# Reading the interface of a minibinder for an excisionase-family domain

The target is an excisionase-family DNA binding domain from Actinomyces: MDYNATLTIHVHKPAIESDDIDNLMEALADYHPAVGDAPACPGAINAVITLPAHTLAQAVSTAAALAAQVGDLVGIEVIPTRMWDRREGLKIDDVEFVGVSEAAIRLGITPQAVRDRIASGRLSGRKVGRNWVVSDAELSR

Our starting design is an 80-residue minibinder: SNSSNISVQPSLIPSSDPPILIFTVEGRGFRLQQRLPVPKDIAEDKDKYLKLFKKIYREIKAKEEITKEEFVKILEKALQ

Predicted starting complex, target first:
């Protein structure tokens, strides 16, 4: 059975460099890796891999051993690939968002008109940090 | 230097035919996601797959911010 593992690996640097991504991609090359930033954990890298295993416990043990070769494992998620693919097949409109300026460009209106529509409830906006953002679903053509 | 506040958060759908890379790109006030079907000849060749991935990651990270149009162009160019 195939499992997908997400590994959060601390590499003990204040900022991740492109060489760190390259090194992890090469170290995990046999497992079809996707490696990138971990914004919730500065100094960490997220790696997504796919590995065959007989059981979930075996998949977890193998993934943890791979992570330990390249850094300090601080987070792990392991689920069957079928469950992963179903979850990732969800609509992306809940994931994508842009700020007021980009929303204005896409809608063909001014940034102030976007803000006015948000304030009046005519456009659904939300805060991410201190910034108002608009989901891609609201801006679909 | 290419110090960037853009976060590149990749994922994948490995059982798709062809396999799909998913790139989520996030910065101050935006979050964009694109799906990249990976041609089978690239997906099955470790060196070609690594080269494709590293190219995309580096091109996104070279920017301080990115629009959806620029993001799509980077992905399309990487497959050429």

The site centres on target residues A29 to P39, a loop running into a short strand. The binder's first strand lies along this stretch and continues toward the target helix carrying W84 and D85. Its second helix covers target I21 and M25 and faces the acidic D19, D22, E26 and D30.

Nothing here has been assayed: every structure and every effect on binding is a model's prediction. Each trial mutates the best binder so far, which we'll call the working design, and is compared with it.

## The central strand and its surroundings

We begin with P10W, in the binder's first strand, and it ranks far worse. The proline rests against target A34, V35 and G36, whereas the tryptophan variant cannot be placed reliably. Probably there is little room so close to the target's backbone.

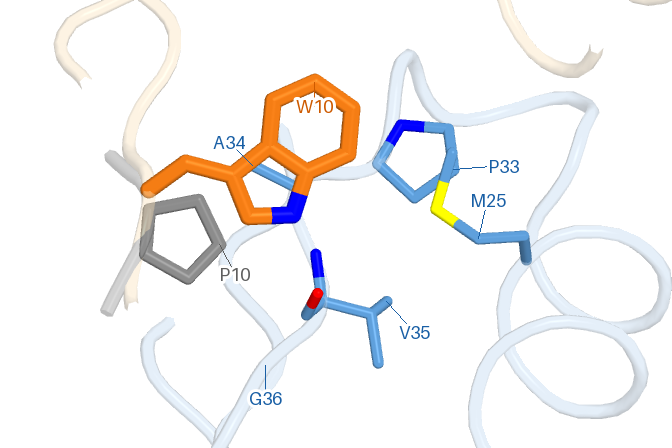
P10W is overlaid on the earlier pose near target A34, V35 and G36, with the old side chain gray, the new one orange and target residues blue. These views use one predicted model apiece and draw its polar contacts as dashes; the text counts only contacts that most of the models share.

P19Q, in a binder loop, also ranks far worse. This proline only grazes target H32, yet without it no convincing complex emerges. The contacts don't explain that, although proline's rigidity may help shape the loop.

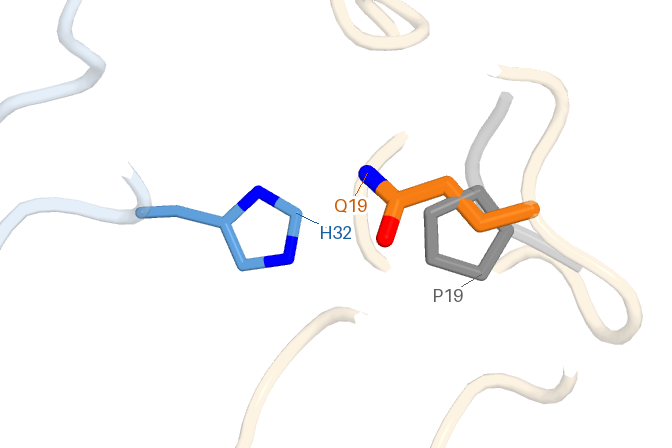
P19Q is overlaid on the earlier pose beside target H32.

In the second helix, Y57G is expected to hurt badly. The tyrosine leans on target I21 and hydrogen bonds to target D37, and with glycine the binding mode becomes uncertain. Glycine can supply neither side-chain interaction, and may also weaken the helix.

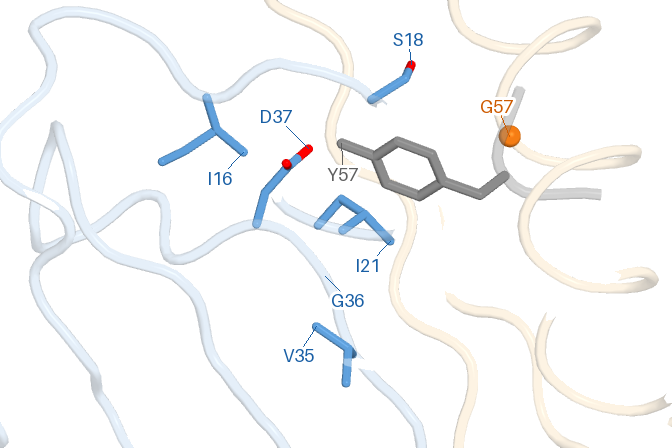
Y57G is overlaid on the earlier pose near target S18, I21 and D37.

Next door, R58L ranks worse. Leucine keeps the contact with target S18 but gives up arginine's salt bridges to target D19 and D22, and the binder shifts. New packing against target I92 apparently cannot replace those charge pairs.

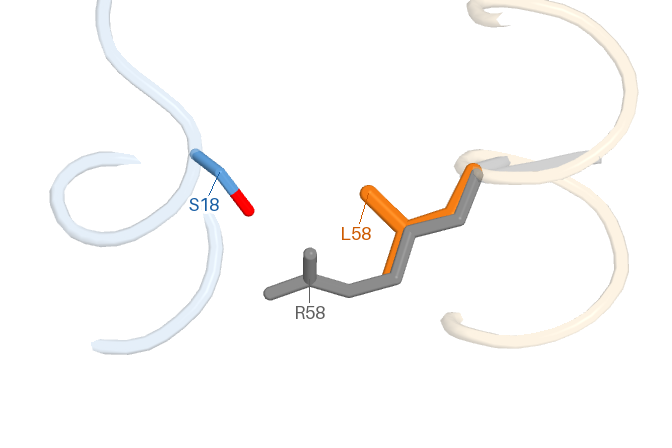
R58L is shown beside target S18.

Back in the first strand, P10I ranks far worse. Proline's fit against target A34 to G36 again gives way to an uncertain placement. Even a moderately sized hydrophobic replacement fares poorly, suggesting that proline's compact ring or its backbone constraint matters.

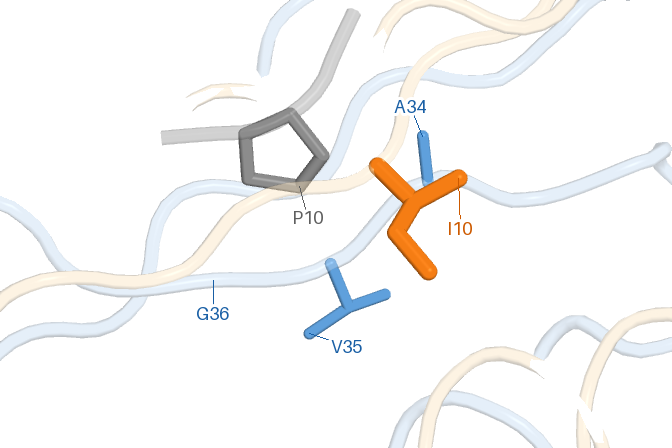
P10I is overlaid on the earlier pose against target A34, V35 and G36.

## The H32 loop and the helical flank

K46I, in the second helix, is expected to hurt a great deal. Lysine lies against target A29 and pairs with target D30, while the isoleucine variant has no dependable pose. The likely cost is a long, positive side chain that can reach the aspartate.

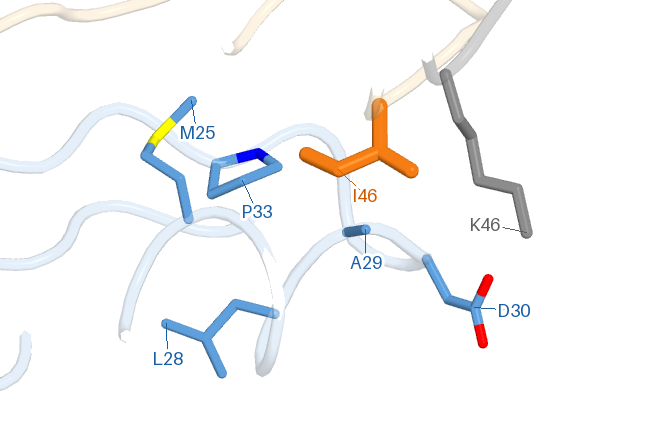
K46I is overlaid on the earlier pose near target A29 and D30.

L12Y, in the first strand, ranks better. Leucine touches target V48; tyrosine, in a shifted pose, meets target H32 instead, and the backbone hydrogen bond to target W84 survives. A longer, aromatic side chain plausibly suits the histidine ring. We carry L12Y forward.

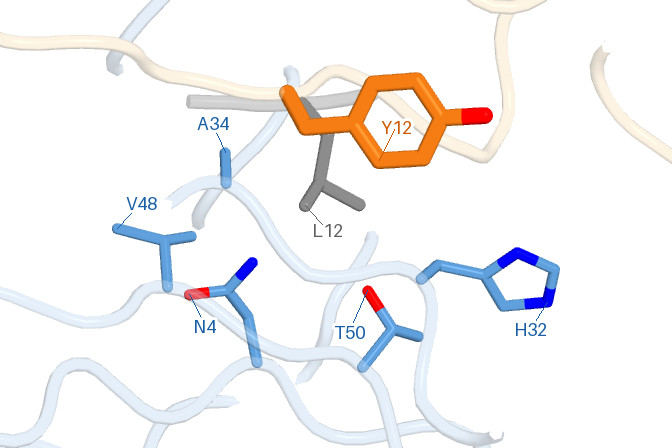
L12Y is shown among target H32, A34, V48 and T50.

I22L, in the second strand, leaves the ranking about level. Both isomers touch target I92, which seems indifferent to their branching. Binder A43 gains a backbone hydrogen bond to target H32 with no evident benefit, and the working design keeps I22.

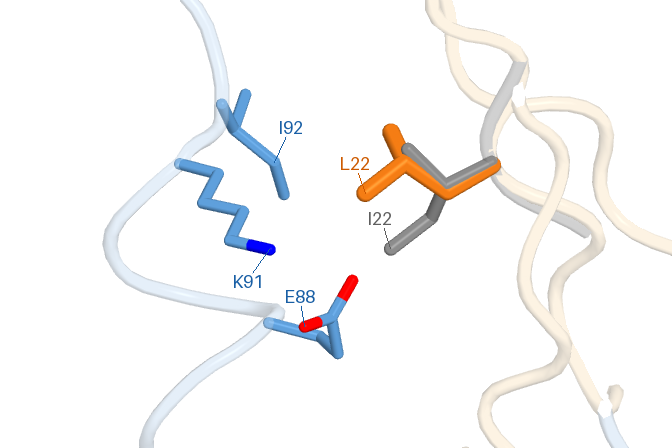
I22L is shown near target E88, K91 and I92.

Now a pair in the first strand, P10I+I13R, which ranks far worse. As the binder shifts, I10 retains target A34 but loses V35 and G36. R13 turns packing against target D85 into a salt bridge and reaches target T81, while binder S15 loses a hydrogen bond to D85. Given its earlier result, P10I is the likelier culprit, but we can't judge I13R separately.

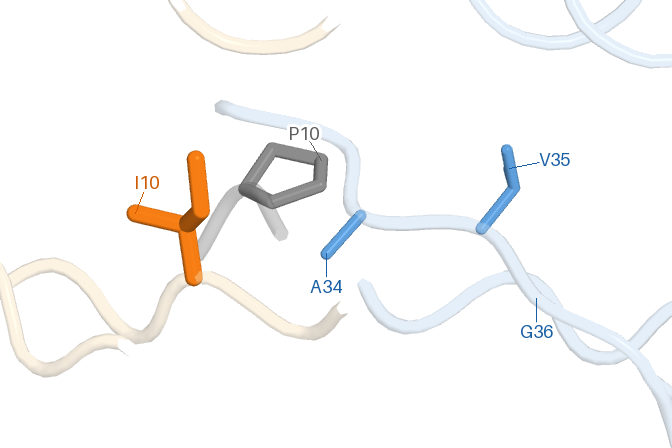
P10I is shown against target A34, V35 and G36.

## Around target D37 and D30

V8R, also in the first strand, ranks worse. Valine's backbone hydrogen bonds to target D37, including a main-chain pairing. With arginine the binder moves, those bonds disappear, and the residue merely brushes target P39.

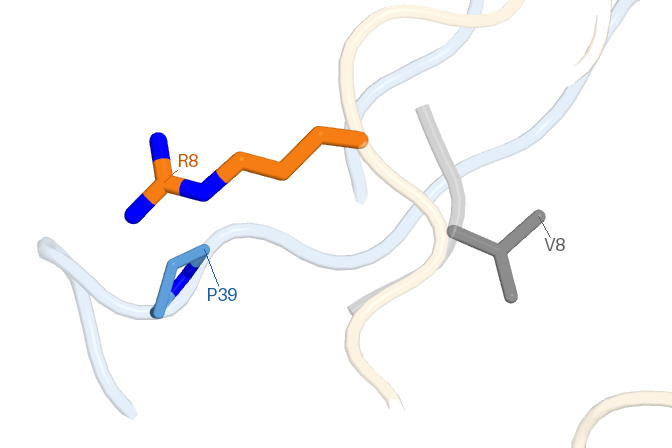
V8R is shown beside target P39.

A43G+K46E alters the first and second helices and is expected to hurt severely. Beforehand, binder A43 skims target H32 and K46 pairs with target D30; afterward, no pose is trustworthy. Glutamate probably repels the aspartate, though glycine could also loosen the first helix.

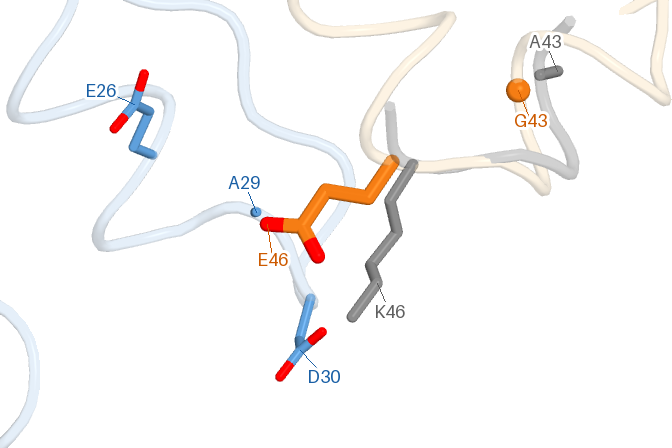
A43G+K46E is overlaid on the earlier pose near target E26, A29 and D30.

With Y49V+K68E, in the second and third helices, the design ranks far worse. Binder Y49 sits on target P33 and hydrogen bonds to its backbone, while K68 hardly reaches target G121. The double mutant has no clear placement. Losing the tyrosine looks more costly, but neither mutation is tested alone.

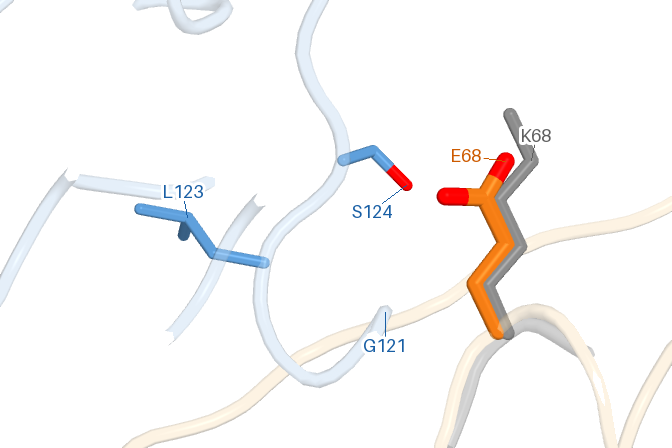
K68E is overlaid on the earlier pose near target G121, L123 and S124.

Returning to the first strand, V8N ranks worse. Asparagine preserves the backbone bonds to target D37, so losing them cannot explain both results at this position. Perhaps valine's preference for strand geometry is what arginine and asparagine each fail to match.

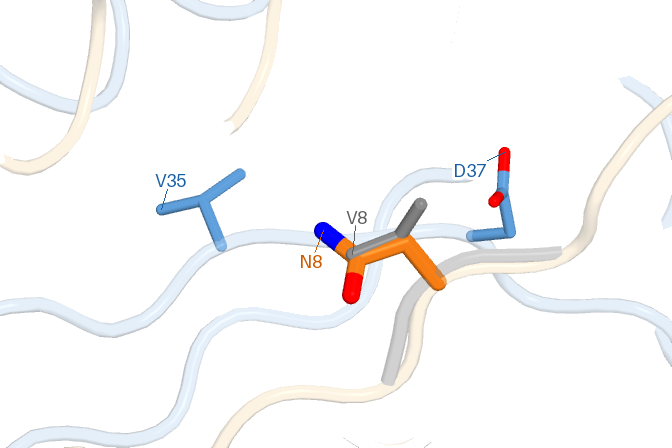
V8N is shown with target V35 and D37.

L32N+K46H, in the third strand and second helix, ranks far worse. Binder position 32 goes from no stable contact to a glancing one with target D94. H46 keeps target A29 but loses the salt bridge to D30, and binder K54 loses its own to target E26. L32N may contribute, but all three replacements of K46 give up a dependable positive charge, and all three designs fare badly.

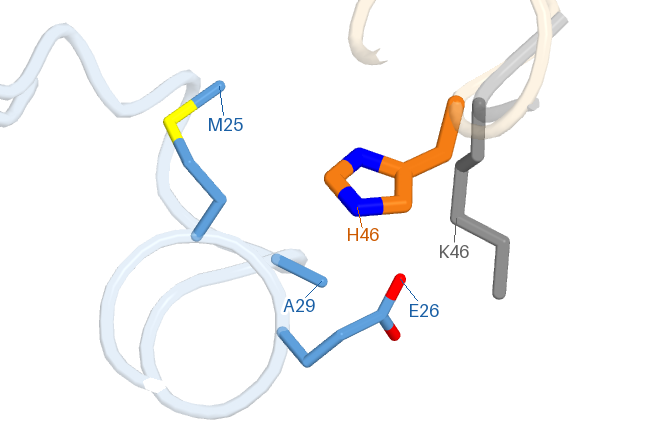
K46H is shown near target M25, E26 and A29.

## Around target P39, M25 and H32

S7W+F53M, in the first strand and second helix, is expected to help. Serine scarcely meets target D37 and P39, whereas tryptophan lies against both. Methionine keeps phenylalanine's contacts with target M25 and A34 but drops V35. The pose adjusts, bringing binder R31 and Q33 to target D93. The gain could come from the broad indole, the flexible methionine or both, and the pair joins the working design.

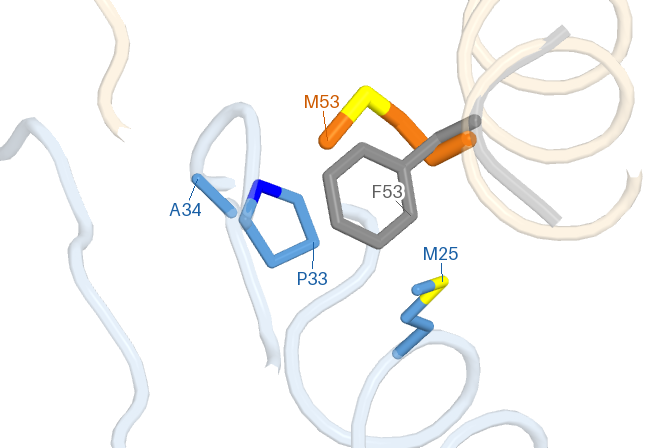
F53M is shown among target M25, P33 and A34.

A43Y, in the first helix, ranks far better. Alanine's backbone already hydrogen bonds to target H32, and tyrosine keeps that bond while adding packing against the histidine. As the binder resettles, its Y12 gains a hydrogen bond to the backbone of target H32 and packing with target A34 and V48. Having both tyrosines on this histidine seems to outweigh the polar contacts lost elsewhere, including binder R31's salt bridge to target D93. We keep A43Y.

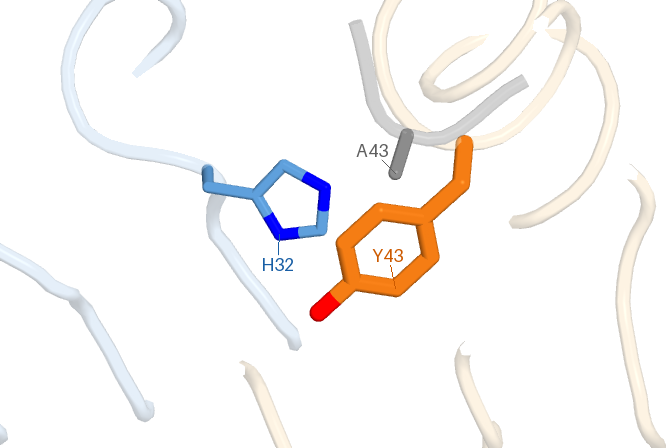
A43Y is shown beside target H32.

## The binder's second and third helices

E76R, in the third helix, makes no real difference to the ranking. Neither side chain holds a lasting contact with the target. Binder R31 picks up interactions with target V95 and F97 to no apparent advantage, so E76 stays.

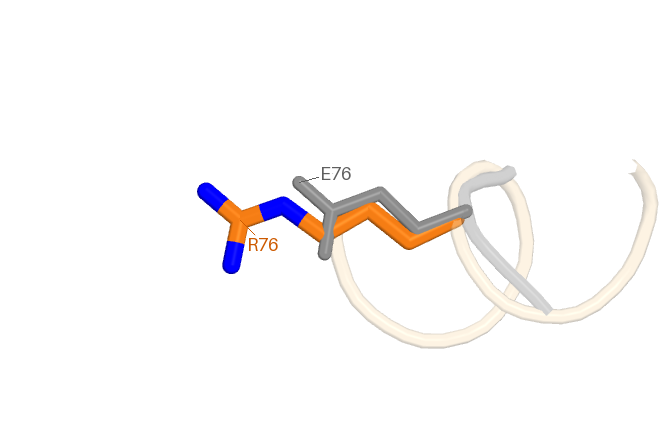
E76R is shown with no target residue close enough to draw.

Y49N+R58L, both in the second helix, ranks far worse. Asparagine keeps the hydrogen bond to the backbone of target P33 but loses the ring's packing against H32 and P33. Leucine again forfeits the salt bridges to target D19 and D22. The binder shifts, and its Y12 lets go of target H32 and V48. R58L alone hurts less in the starting design, hinting that the ring matters too, though the backgrounds differ.

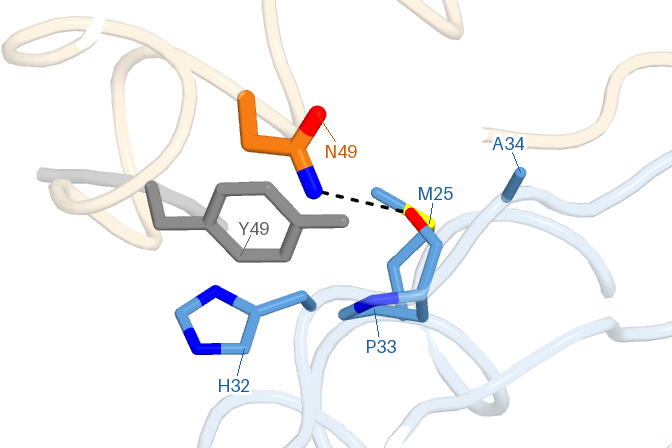
Y49N is shown among target M25, H32, P33 and A34.

E76W, in the third helix, ranks about the same as the working design. Where glutamate has no steady partner, tryptophan nestles among target F97, S124, G125, R126, V133 and S135. The contacts don't tell us why so much packing earns nothing, and the mutation is left behind.

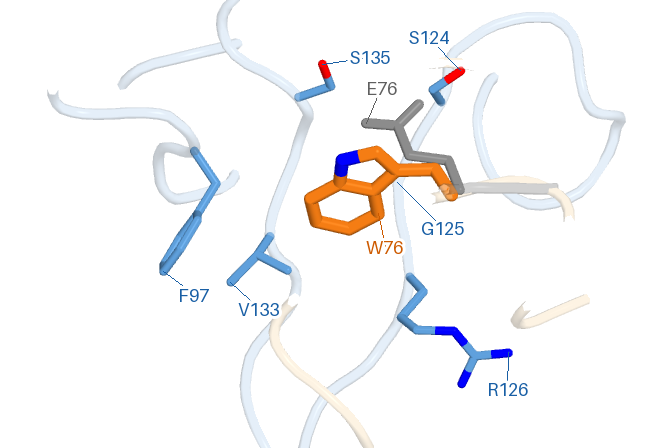
E76W is shown among target F97, S124, G125, R126, V133 and S135.

## The whole interface

The best design carries S7W+L12Y+A43Y+F53M, ranks far better than the start, and has a confidently predicted interface: SNSSNIWVQPSYIPSSDPPILIFTVEGRGFRLQQRLPVPKDIYEDKDKYLKLMKKIYREIKAKEEITKEEFVKILEKALQ

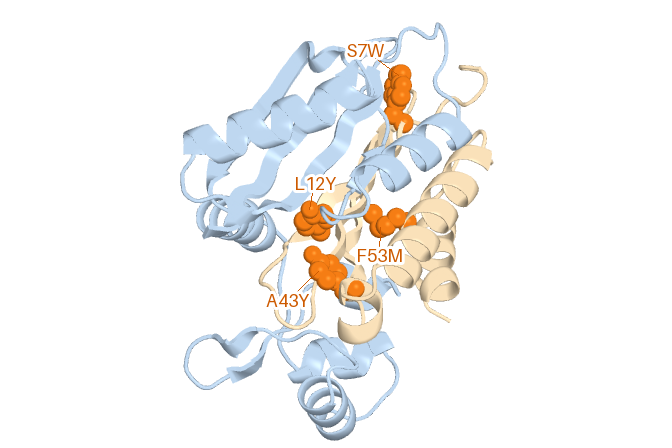
The final complex has the target in pale blue and the binder in pale orange, with side chains that differ from the start as orange spheres.

So what does this target want? Along its central strand, the predictions favor a compact proline at binder position 10 and a valine at 8, whose backbone pairs with target D37. Around target H32 and P33 they favor aromatic rings: tyrosines at binder positions 12 and 43, each supported by a single mutation, and probably at 49. Binder W7 over target P39 and M53 over target M25 are favored as a pair.

On the binder's second helix, the predictions favor Y57 spanning target I21 and D37, and positive side chains facing the acids: K46 for target D30, and R58 for target D19 and D22. Binder K54 and K61 also form modelled salt bridges, though neither is tested by mutation.

The changes expected to hurt are removing the charge at binder position 46 or 58, stripping away Y57, putting a polar residue at 8, and replacing P10 or the loop's P19. Extra packing from binder position 76 brings no predicted gain, while the clearest gain comes from aromatic packing at target H32.